# Nanobody substitutions against an autophagy-related protein

Target, a eukaryotic autophagy-related protein: MKSSFKSEYPFEKRKAEAERISQKFQNRIPVICEKVEKSDVPDIDKRKYLVPGDLTVGQFVYVIRKRIMLPPEKAIFIFVNDTLPPTASLMSAVYQEHKDKDGFLYVTYSGENTFGSNTFQF

Starting nanobody (both chains are numbered sequentially, without an antibody scheme): QVQLQESGGGLVQAGGSLRLSCAASRSISSDTLLNWYRQPPGMQRELVATILLGVITIYADSVKGRFTISRDRARNTVYLQMNSLKPEDTGVYYCNAQSLFDGSWGEDDYWGQGTQVTVSS

Structure prediction before any mutation:
């Protein structure tokens, strides 16, 4: 999945931004959250997040649902490196395992459970 | 600009309770992280509690079960109820507002001036 944030900014600019953030804010995870291109869920109005490291994945999903005003009957799925992270995982743990070389954590959301994970739903 | 003002600190015996208040000079959106930090004598400032969206709460392990963060949106006030206080809870307690979003007008990081809490044995 290609990130539009990665397409808009060269690596050195993204790395400098992530380093600036980590120096200014302690215990915060710099996250880029973008919609899977053709998913039918609403677009998100902001893609750059500074999330507490102790926030769980499930709590971050709740934040995203509120941002896109997703009706409670609609499903949403959050992907990191094309996998569904466990909802009980801390965002700091996801960051340590999956952070990009530029220092950001890239997250996508979709209304569809791609990559064959049919039983997981948020 | 948002101004934050803490109150409710003081001297209390171990096992006692205090309720800290943080008044904001204007309404703060629910998407803002509202935090309590403390700085023990001779130590660095540490996060104590966070509230987000009025419902998500996060606590430091050292205060879980004893402290409760809450928010009164109508009064633009954040509270920290501190029960079963211990001498190691002594320090200056700071209210803090931080944006969840980076790189916009909401990136601002606002701090109060602090209120002293002293727990005697």
């Amino acid at each position: 999945m290609k990130s539009s944030f990665k397409s808009e900014y060269p690596f050195e600019k993204r790395k400098a931004e992530a380093e600036r953030i980590s120096q200014k804010f302690q215990n915060r995870i710099p996250v880029i959250c973008e919609k899977v291109e053709k998913s039918d869920v609403p677009d998100i109005d902001k893609r750059k997040y500074l999330v507490p490291g102790d926030l769980t994945v499930g709590q971050f999903v709740y934040v995203i649902r509120k941002r896109i005003m997703l009706p409670p009957e609609k499903a949403i799925f959050i992907f990191v490196n094309d996998t569904l992270p466990p909802t009980a995982s801390l965002m700091s743990a996801v960051y340590q395992e999956h952070k990009d070389k530029d220092g950001f954590l890239y997250v996508t959301y979709s209304g569809e459970n791609t990559f064959g994970s049919n039983t997981f739903q948020f | 600009q948002v101004q934050l003002q803490e109150s409710g600190g003081g001297l209390v015996q171990a096992g006692g309770s205090l309720r800290l208040s943080c008044a904001a000079s204007r309404s703060i959106s629910s998407d803002t992280l509202l935090n309590w930090y403390r700085q023990p004598p001779g130590m660095q400032r540490e996060l104590v509690a966070t509230i987000l969206l009025g419902v998500i709460t996060i606590y430091a392990d050292s205060v879980k079960g004893r402290f409760t963060i809450s928010r009164d949106r109508a009064r633009n006030t954040v509270y920290l109820q501190m029960n079963s206080l211990k001498p190691e809870d002594t320090g200056v307690y700071y209210c803090n507002a931080q944006s969840l979003f980076d790189g916009s007008w909401g990136e601002d990081d606002y701090w109060g001036q602090g209120t002293q809490v002293t727990v005697s044995s």

All structures and binding changes here were predicted by computer, and none was measured.

## Step 1: L53F/S104F

L53F/S104F likely disfavored complex formation, so the starting design remained the reference. In CDR2, Leu53 had rested on target Tyr62 and Val63, and Phe53 also reached Lys66. In CDR3, Ser104 had no lasting contact, whereas its replacement met target Glu17, Ile21, Lys48 and Phe104. The added contacts did not explain the decline.

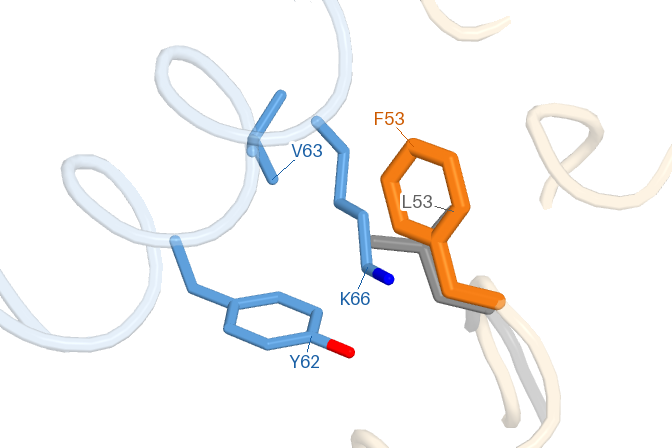
L53F beside target Tyr62, Val63 and Lys66, with the old side chain gray, the new one orange and target residues blue. These views use one predicted model apiece and draw its polar contacts as dashes; the discussion ignores those that don't recur across predictions.

## Step 2: S99P/D102A/D109N

For S99P/D102A/D109N, binding was expected to be stronger, and this CDR3 variant became the reference. Unlike Ser99, Pro99 lay against target Phe25 and hydrogen-bonded through its backbone to Arg28. Asn109 also settled on Phe25, which Asp109 had only grazed.

Asp102 had formed salt bridges with target Arg20 and Lys48 but sat near the like-charged Glu17. Ala102 gave up those charge interactions, stayed against Lys48 and formed a backbone-to-backbone hydrogen bond with it. Backbone pairing and proline's rigidity may have helped seat the loop, though no substitution could be credited alone.

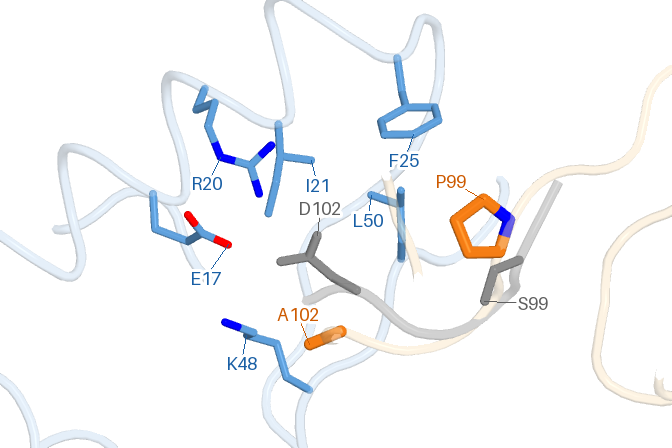
D102A and S99P with target Glu17, Arg20, Ile21, Phe25, Lys48 and Leu50.

## Step 3: I58R/Q98R

Carrying I58R/Q98R, the modelled complex appeared much less stable than the reference. Ile58 in CDR2 had covered target Pro52, Asp54 and Leu55; Arg58 traded that packing for a salt bridge and hydrogen bond to Asp54. In CDR3, Gln98 had touched target Phe25 and hydrogen-bonded to Arg28, whereas Arg98 put a positive charge beside that arginine. Repulsion and lost nonpolar contact plausibly outweighed the new bonds.

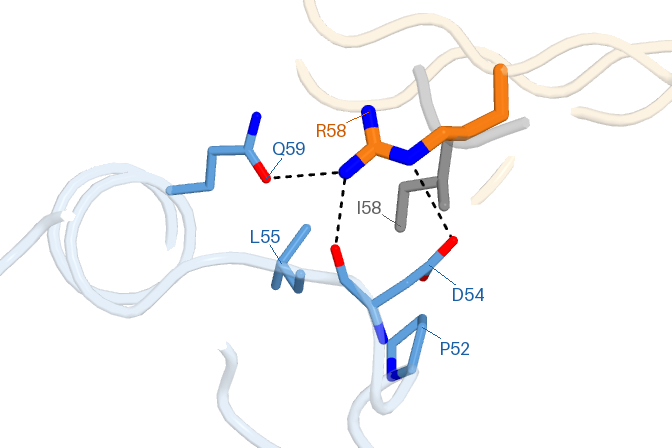
I58R with target Pro52, Asp54, Leu55 and Gln59.

## Step 4: L53F/A102G

Predicted affinity was compromised by L53F/A102G. Phe53 met target Tyr62, Val63 and Lys66, just as Leu53 did in the reference. Gly102 lost alanine's packing and backbone bond to target Lys48, while binder Pro99 and Asn109 slipped off Phe25. Glycine's flexibility may have loosened CDR3, although Phe53 could also have contributed.

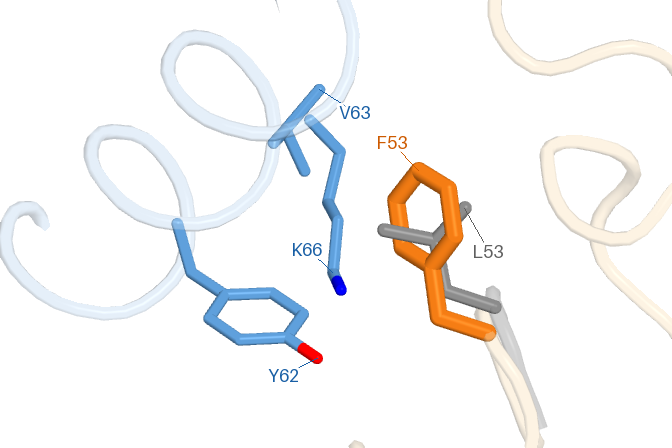
L53F with target Tyr62, Val63 and Lys66.

## Step 5: D31L/P99I

D31L/P99I likely disfavored complex formation strongly. In CDR1, Leu31 still touched target Arg67 but could not reproduce the salt bridge of Asp31. Ile99 kept neither proline's contact with target Phe25 nor its backbone bond to Arg28. These losses, on opposite sides of the site, could each have mattered.

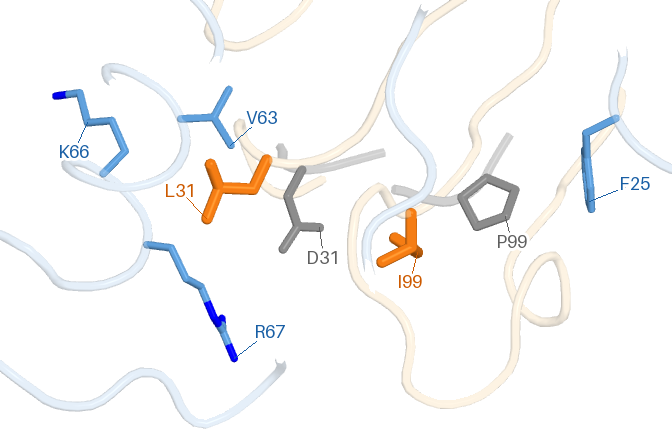
D31L and P99I with target Phe25, Val63, Lys66 and Arg67.

## Step 6: P99R/G106L

For P99R/G106L, binding was expected to be weaker than the reference's. Arg99 preserved the backbone bond to target Arg28 but left Phe25. Position 106 stayed peripheral, brushing target Lys24 as glycine and Arg20 as leucine. Together with step 5, this suggested that proline's ring fitted against Phe25 in a way these other side chains did not.

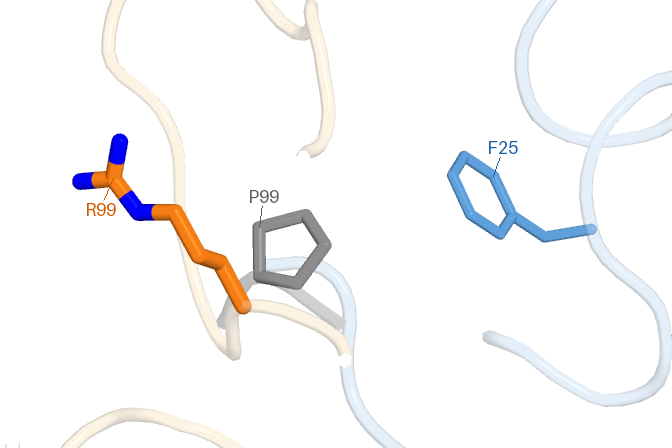
P99R with target Phe25.

## Step 7: D31T/T57V/L100E

Carrying D31T/T57V/L100E, the predicted complex appeared far less stable. Thr31 lost the salt bridge to target Arg67, and Val57, like Thr57, only skimmed Gln59. Leu100 had packed against target Tyr49 and paired its backbone with Leu50; Glu100 did neither. A carboxylate is costly to bury and probably suited this nonpolar stretch of strand poorly.

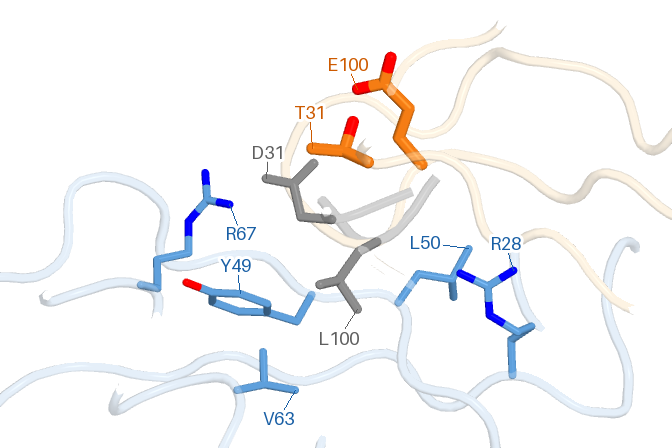
L100E and D31T with target Arg28, Tyr49, Leu50, Val63 and Arg67.

## Step 8: I58L/F101I

Predicted affinity improved with I58L/F101I, which became the reference. Leu58 stayed on target Pro52 and Asp54, though no longer on Leu55. In CDR3, Ile101 took over phenylalanine's contacts with target Lys46, Tyr49 and Arg67. No new partner accounted for the gain, so a better fit of one or both aliphatic side chains was only an inference.

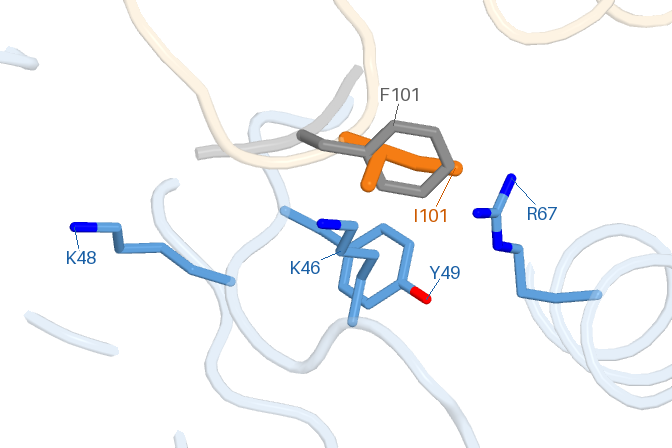
F101I with target Lys46, Lys48, Tyr49 and Arg67.

## Step 9: L58F/I101V/N109D

L58F/I101V/N109D likely disfavored complex formation by a wide margin, and the reference stood. Phe58 shifted off target Pro52 to lie on Asp54 and Leu55. Val101 kept isoleucine's partners with a shorter side chain, and position 109 scarcely reached target Phe25 before or after. Losing Pro52 or underfilling the space around residue 101 may have been responsible.

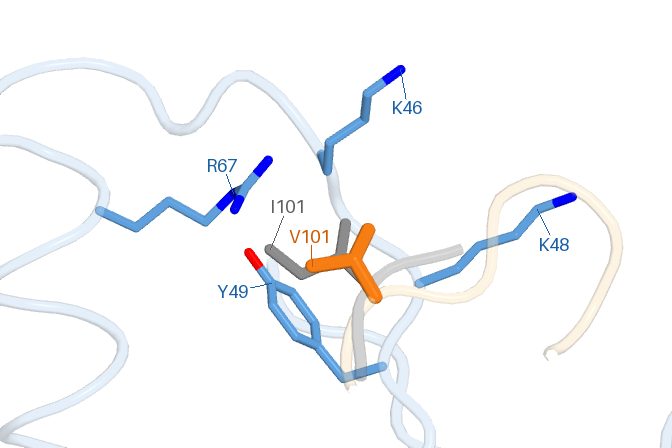
I101V with target Lys46, Lys48, Tyr49 and Arg67.

## Step 10: L58R/I101W/A102Y

For L58R/I101W/A102Y, binding was expected to be much weaker. Arg58 again gained a salt bridge to target Asp54 and abandoned Pro52, while binder Val55 and Ile56 came off target Tyr62. Trp101 retained isoleucine's partners, and Tyr102 kept the backbone bond to target Lys48 while spreading onto Tyr49 and Leu50. As in step 3, Arg58 may have unsettled CDR2; the larger rings could also have crowded CDR3.

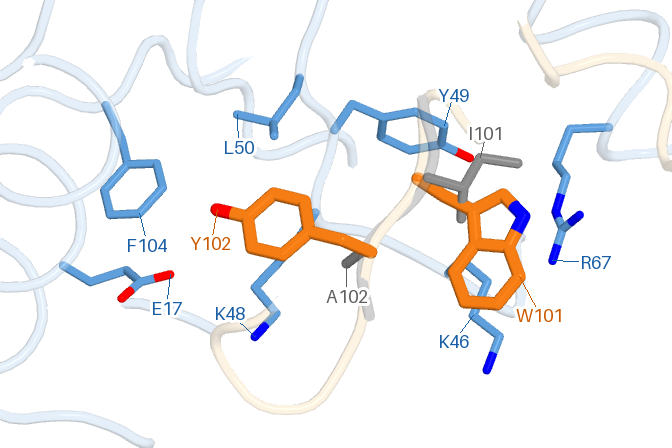
A102Y and I101W with target Glu17, Lys46, Lys48, Tyr49, Leu50, Arg67 and Phe104.

## Step 11: Q98N/I101P

Carrying Q98N/I101P, the modelled complex appeared less stable. The shorter Asn98 still hydrogen-bonded to target Arg28 but no longer reached Phe25. Pro101 kept isoleucine's partners, yet neighboring Ala102 stopped packing on target Lys48, and CDR2 lost some contact with Tyr62 and Lys66. Proline's restricted backbone may have shifted the binding pose.

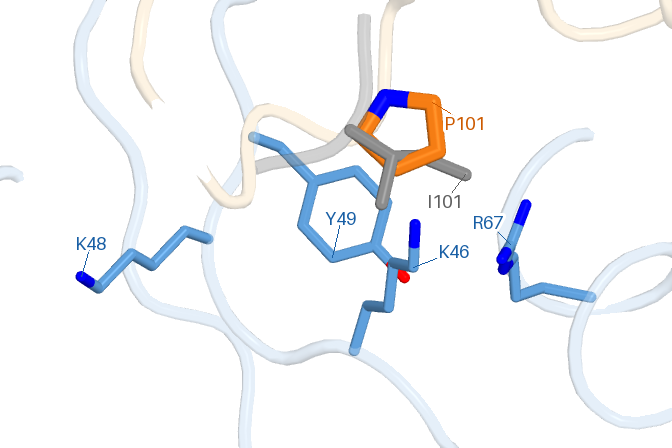
I101P with target Lys46, Lys48, Tyr49 and Arg67.

## Step 12: D31Y/Q98Y

Predicted affinity was severely compromised by D31Y/Q98Y. Tyr31 leaned on target Arg67 and hydrogen-bonded to its backbone, replacing the salt bridge. Tyr98 covered target Phe25, Arg28 and Leu50 but lacked glutamine's hydrogen bond to Arg28. Aromatic packing seemed a poor exchange for the original polar links to these arginines.

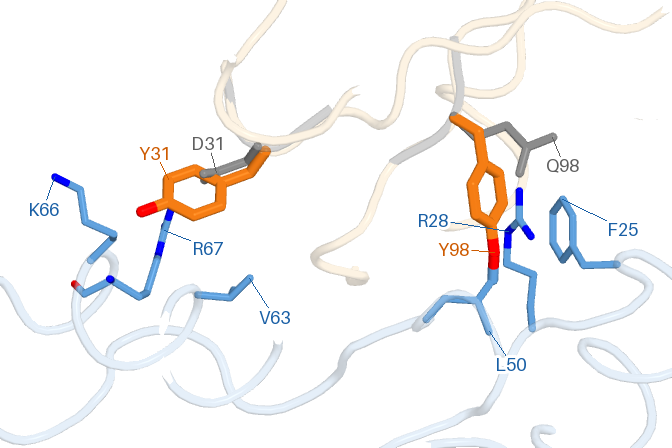
Q98Y and D31Y with target Phe25, Arg28, Leu50, Val63, Lys66 and Arg67.

## Step 13: I56W/Q98Y/I101E

I56W/Q98Y/I101E likely disfavored complex formation heavily. Ile56 had sat on target Gln59 and Tyr62. Trp56 hydrogen-bonded to Gln59 but swung from Tyr62 toward Asp54 and Leu55, and binder Leu58 lost target Pro52. Tyr98 again lacked the bond to target Arg28. Glu101 lay against target Lys46, Tyr49 and Arg67 without forming a salt bridge, so its charge may have been poorly compensated.

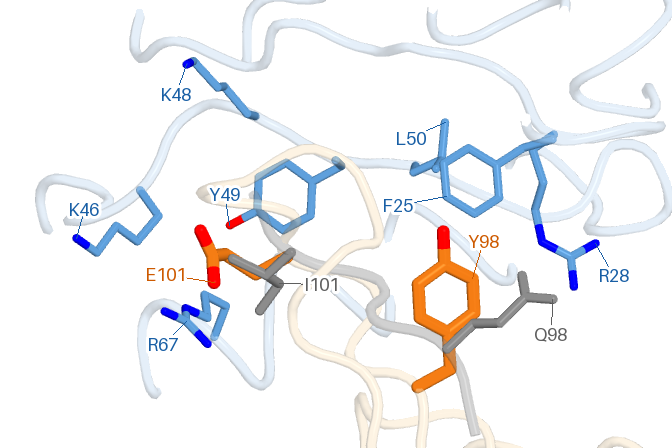
I101E and Q98Y with target Phe25, Arg28, Lys46, Lys48, Tyr49, Leu50 and Arg67.

## Step 14: L58A/I101Q

For L58A/I101Q, binding was expected to be far weaker than the reference's. Ala58 lost leucine's hold on target Pro52 and Asp54, and binder Val55 and Ile56 left target Tyr62. Gln101 added hydrogen bonds to target Tyr49, Arg67 and the Lys46 backbone. Those bonds apparently could not offset a loosened CDR2, or themselves came at the cost of burying a polar group.

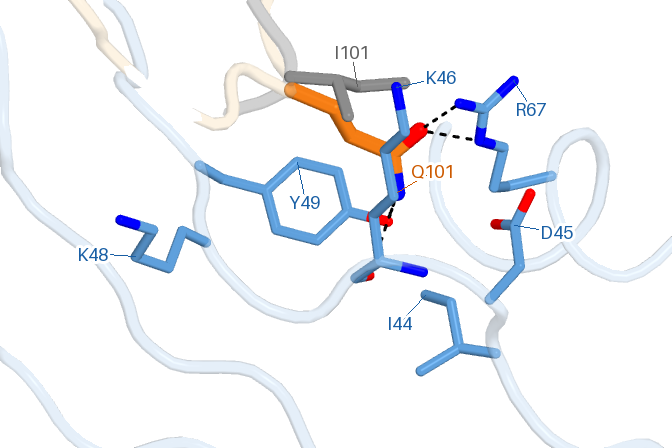
I101Q with target Ile44, Asp45, Lys46, Lys48, Tyr49 and Arg67.

## Step 15: L53I/Y59I

Carrying L53I/Y59I, the predicted complex appeared about as stable as the reference, which was retained. Ile53 held target Val63 and Lys66 but not Tyr62. Ile59 lost tyrosine's glancing contact with target Asp54, while binder Leu52 gained Leu55. An aliphatic swap at position 53 and a change at the interface's edge seemed tolerable together.

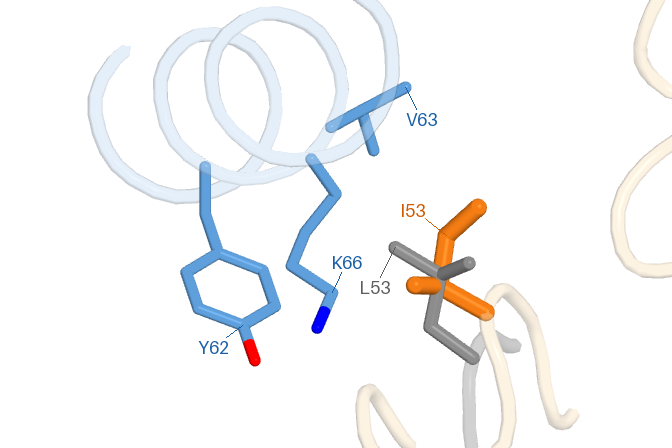
L53I with target Tyr62, Val63 and Lys66.

## Step 16: L52I/L53T/L100A

Predicted affinity was greatly compromised by L52I/L53T/L100A. Ile52 packed against target Pro52, whereas binder Leu52 had only brushed Val63. The smaller, polar Thr53 kept target Tyr62 but lost Val63 and Lys66. Ala100 preserved the backbone pairing with target Leu50 but lost leucine's contact with Val51. Reduced nonpolar bulk at positions 53 and 100 was a plausible cause.

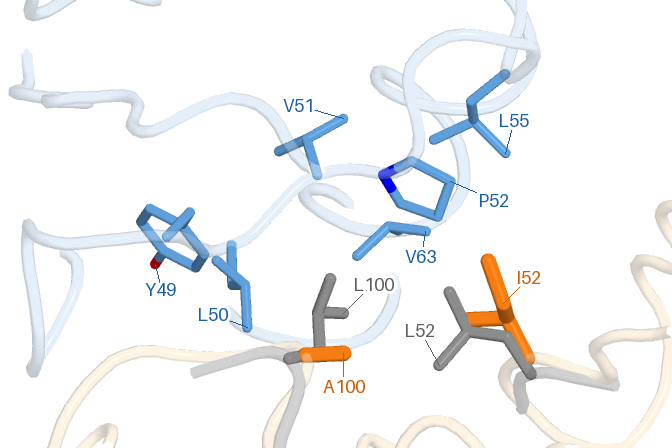
L100A and L52I with target Tyr49, Leu50, Val51, Pro52, Leu55 and Val63.

## Step 17: L52S/L58E

L52S/L58E likely disfavored complex formation sharply. The variant could not be placed reliably on the target, so its contacts were unknown. Ser52 removed a leucine near target Val63, and Glu58 put a negative charge where leucine had touched target Pro52 and Asp54. Repulsion from Asp54 was possible but remained conjecture.

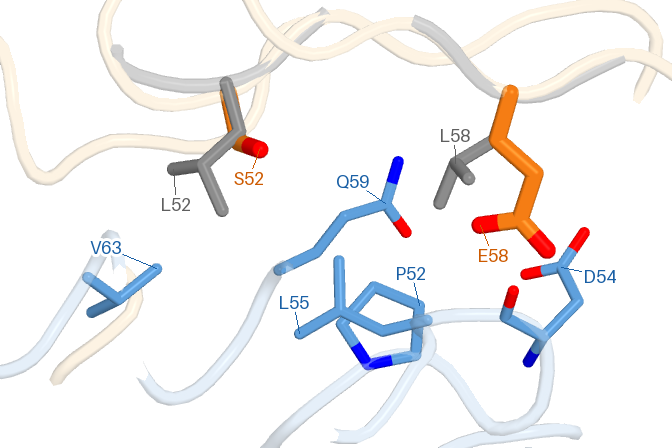
L58E and L52S laid onto the reference's pose, with target Pro52, Asp54, Leu55, Gln59 and Val63.

## Step 18: G54D/W105S

For G54D/W105S, binding was expected to be stronger, and the variant became the reference. Binder position 54 had no lasting target contact as either glycine or aspartate. Trp105 had lain on target Ile21, Lys48 and Leu50, all of which Ser105 relinquished. Binder Ala102 now reached Ile21 and Glu107 formed a backbone hydrogen bond to target Lys24, although Ile101 left Arg67. Removing the bulky ring may have let CDR3 settle differently, but an effect of G54D could not be excluded.

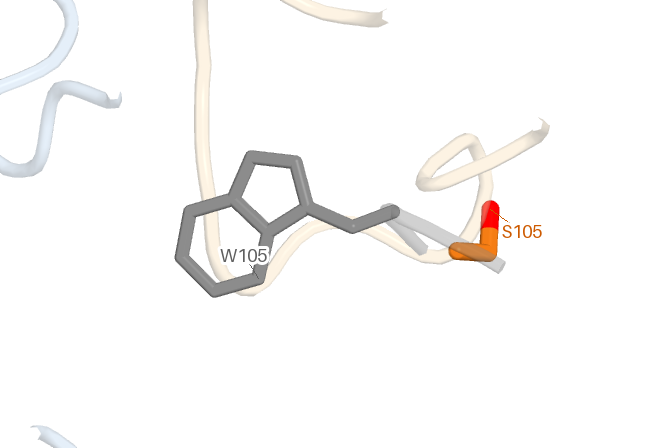
W105S, with the previous binder laid onto the new pose and no target residue near enough to draw.

## What this target wants from a binder

The best design combined G54D/I58L/S99P/F101I/D102A/W105S/D109N. It had a confidently modelled interface and was predicted to bind far better than the starting nanobody.

Final sequence: QVQLQESGGGLVQAGGSLRLSCAASRSISSDTLLNWYRQPPGMQRELVATILLDVITLYADSVKGRFTISRDRARNTVYLQMNSLKPEDTGVYYCNAQPLIAGSSGEDNYWGQGTQVTVSS

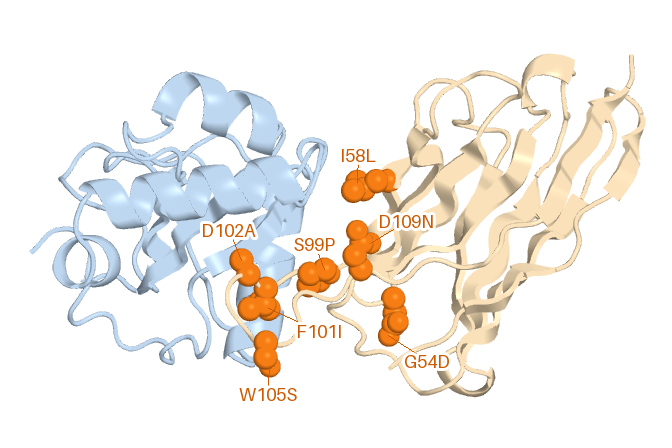
The final complex, with the target pale blue, the binder pale orange and side chains that differ from the start as orange spheres.

Because substitutions were always combined, preferences at single positions remained inferences. The predictions favored a CDR3 running along the target's Lys48–Leu50 strand, with backbone hydrogen bonds from Leu100 and Ala102. Leucine at 100 and isoleucine at 101 supplied aliphatic packing on target Tyr49, while the small Ala102 fitted among Ile21, Lys48 and Leu50. Pro99 covered target Phe25.

In CDR2, the predictions favored medium-sized aliphatic side chains: leucine or isoleucine at 53 on the target helix bearing Val63, Val55 and Ile56 against target Tyr62, and Leu58 on target Pro52, Asp54 and Leu55. Leu33 in CDR1 also packed on Pro52. Around this core, Asp31 paired with target Arg67, Gln98 hydrogen-bonded to Arg28, and Glu107 formed salt bridges with Arg20 and Lys24 despite lying near Glu17.

The predictions disfavored variants with charged, aromatic or very small residues at 58, glutamate or alanine at 100, polar residues at 101, or replacements for Asp31, Gln98 or Pro99. Extra bulk and additional contacts were unreliable guides, and preserving the backbone pairing and close aliphatic fit appeared to matter more.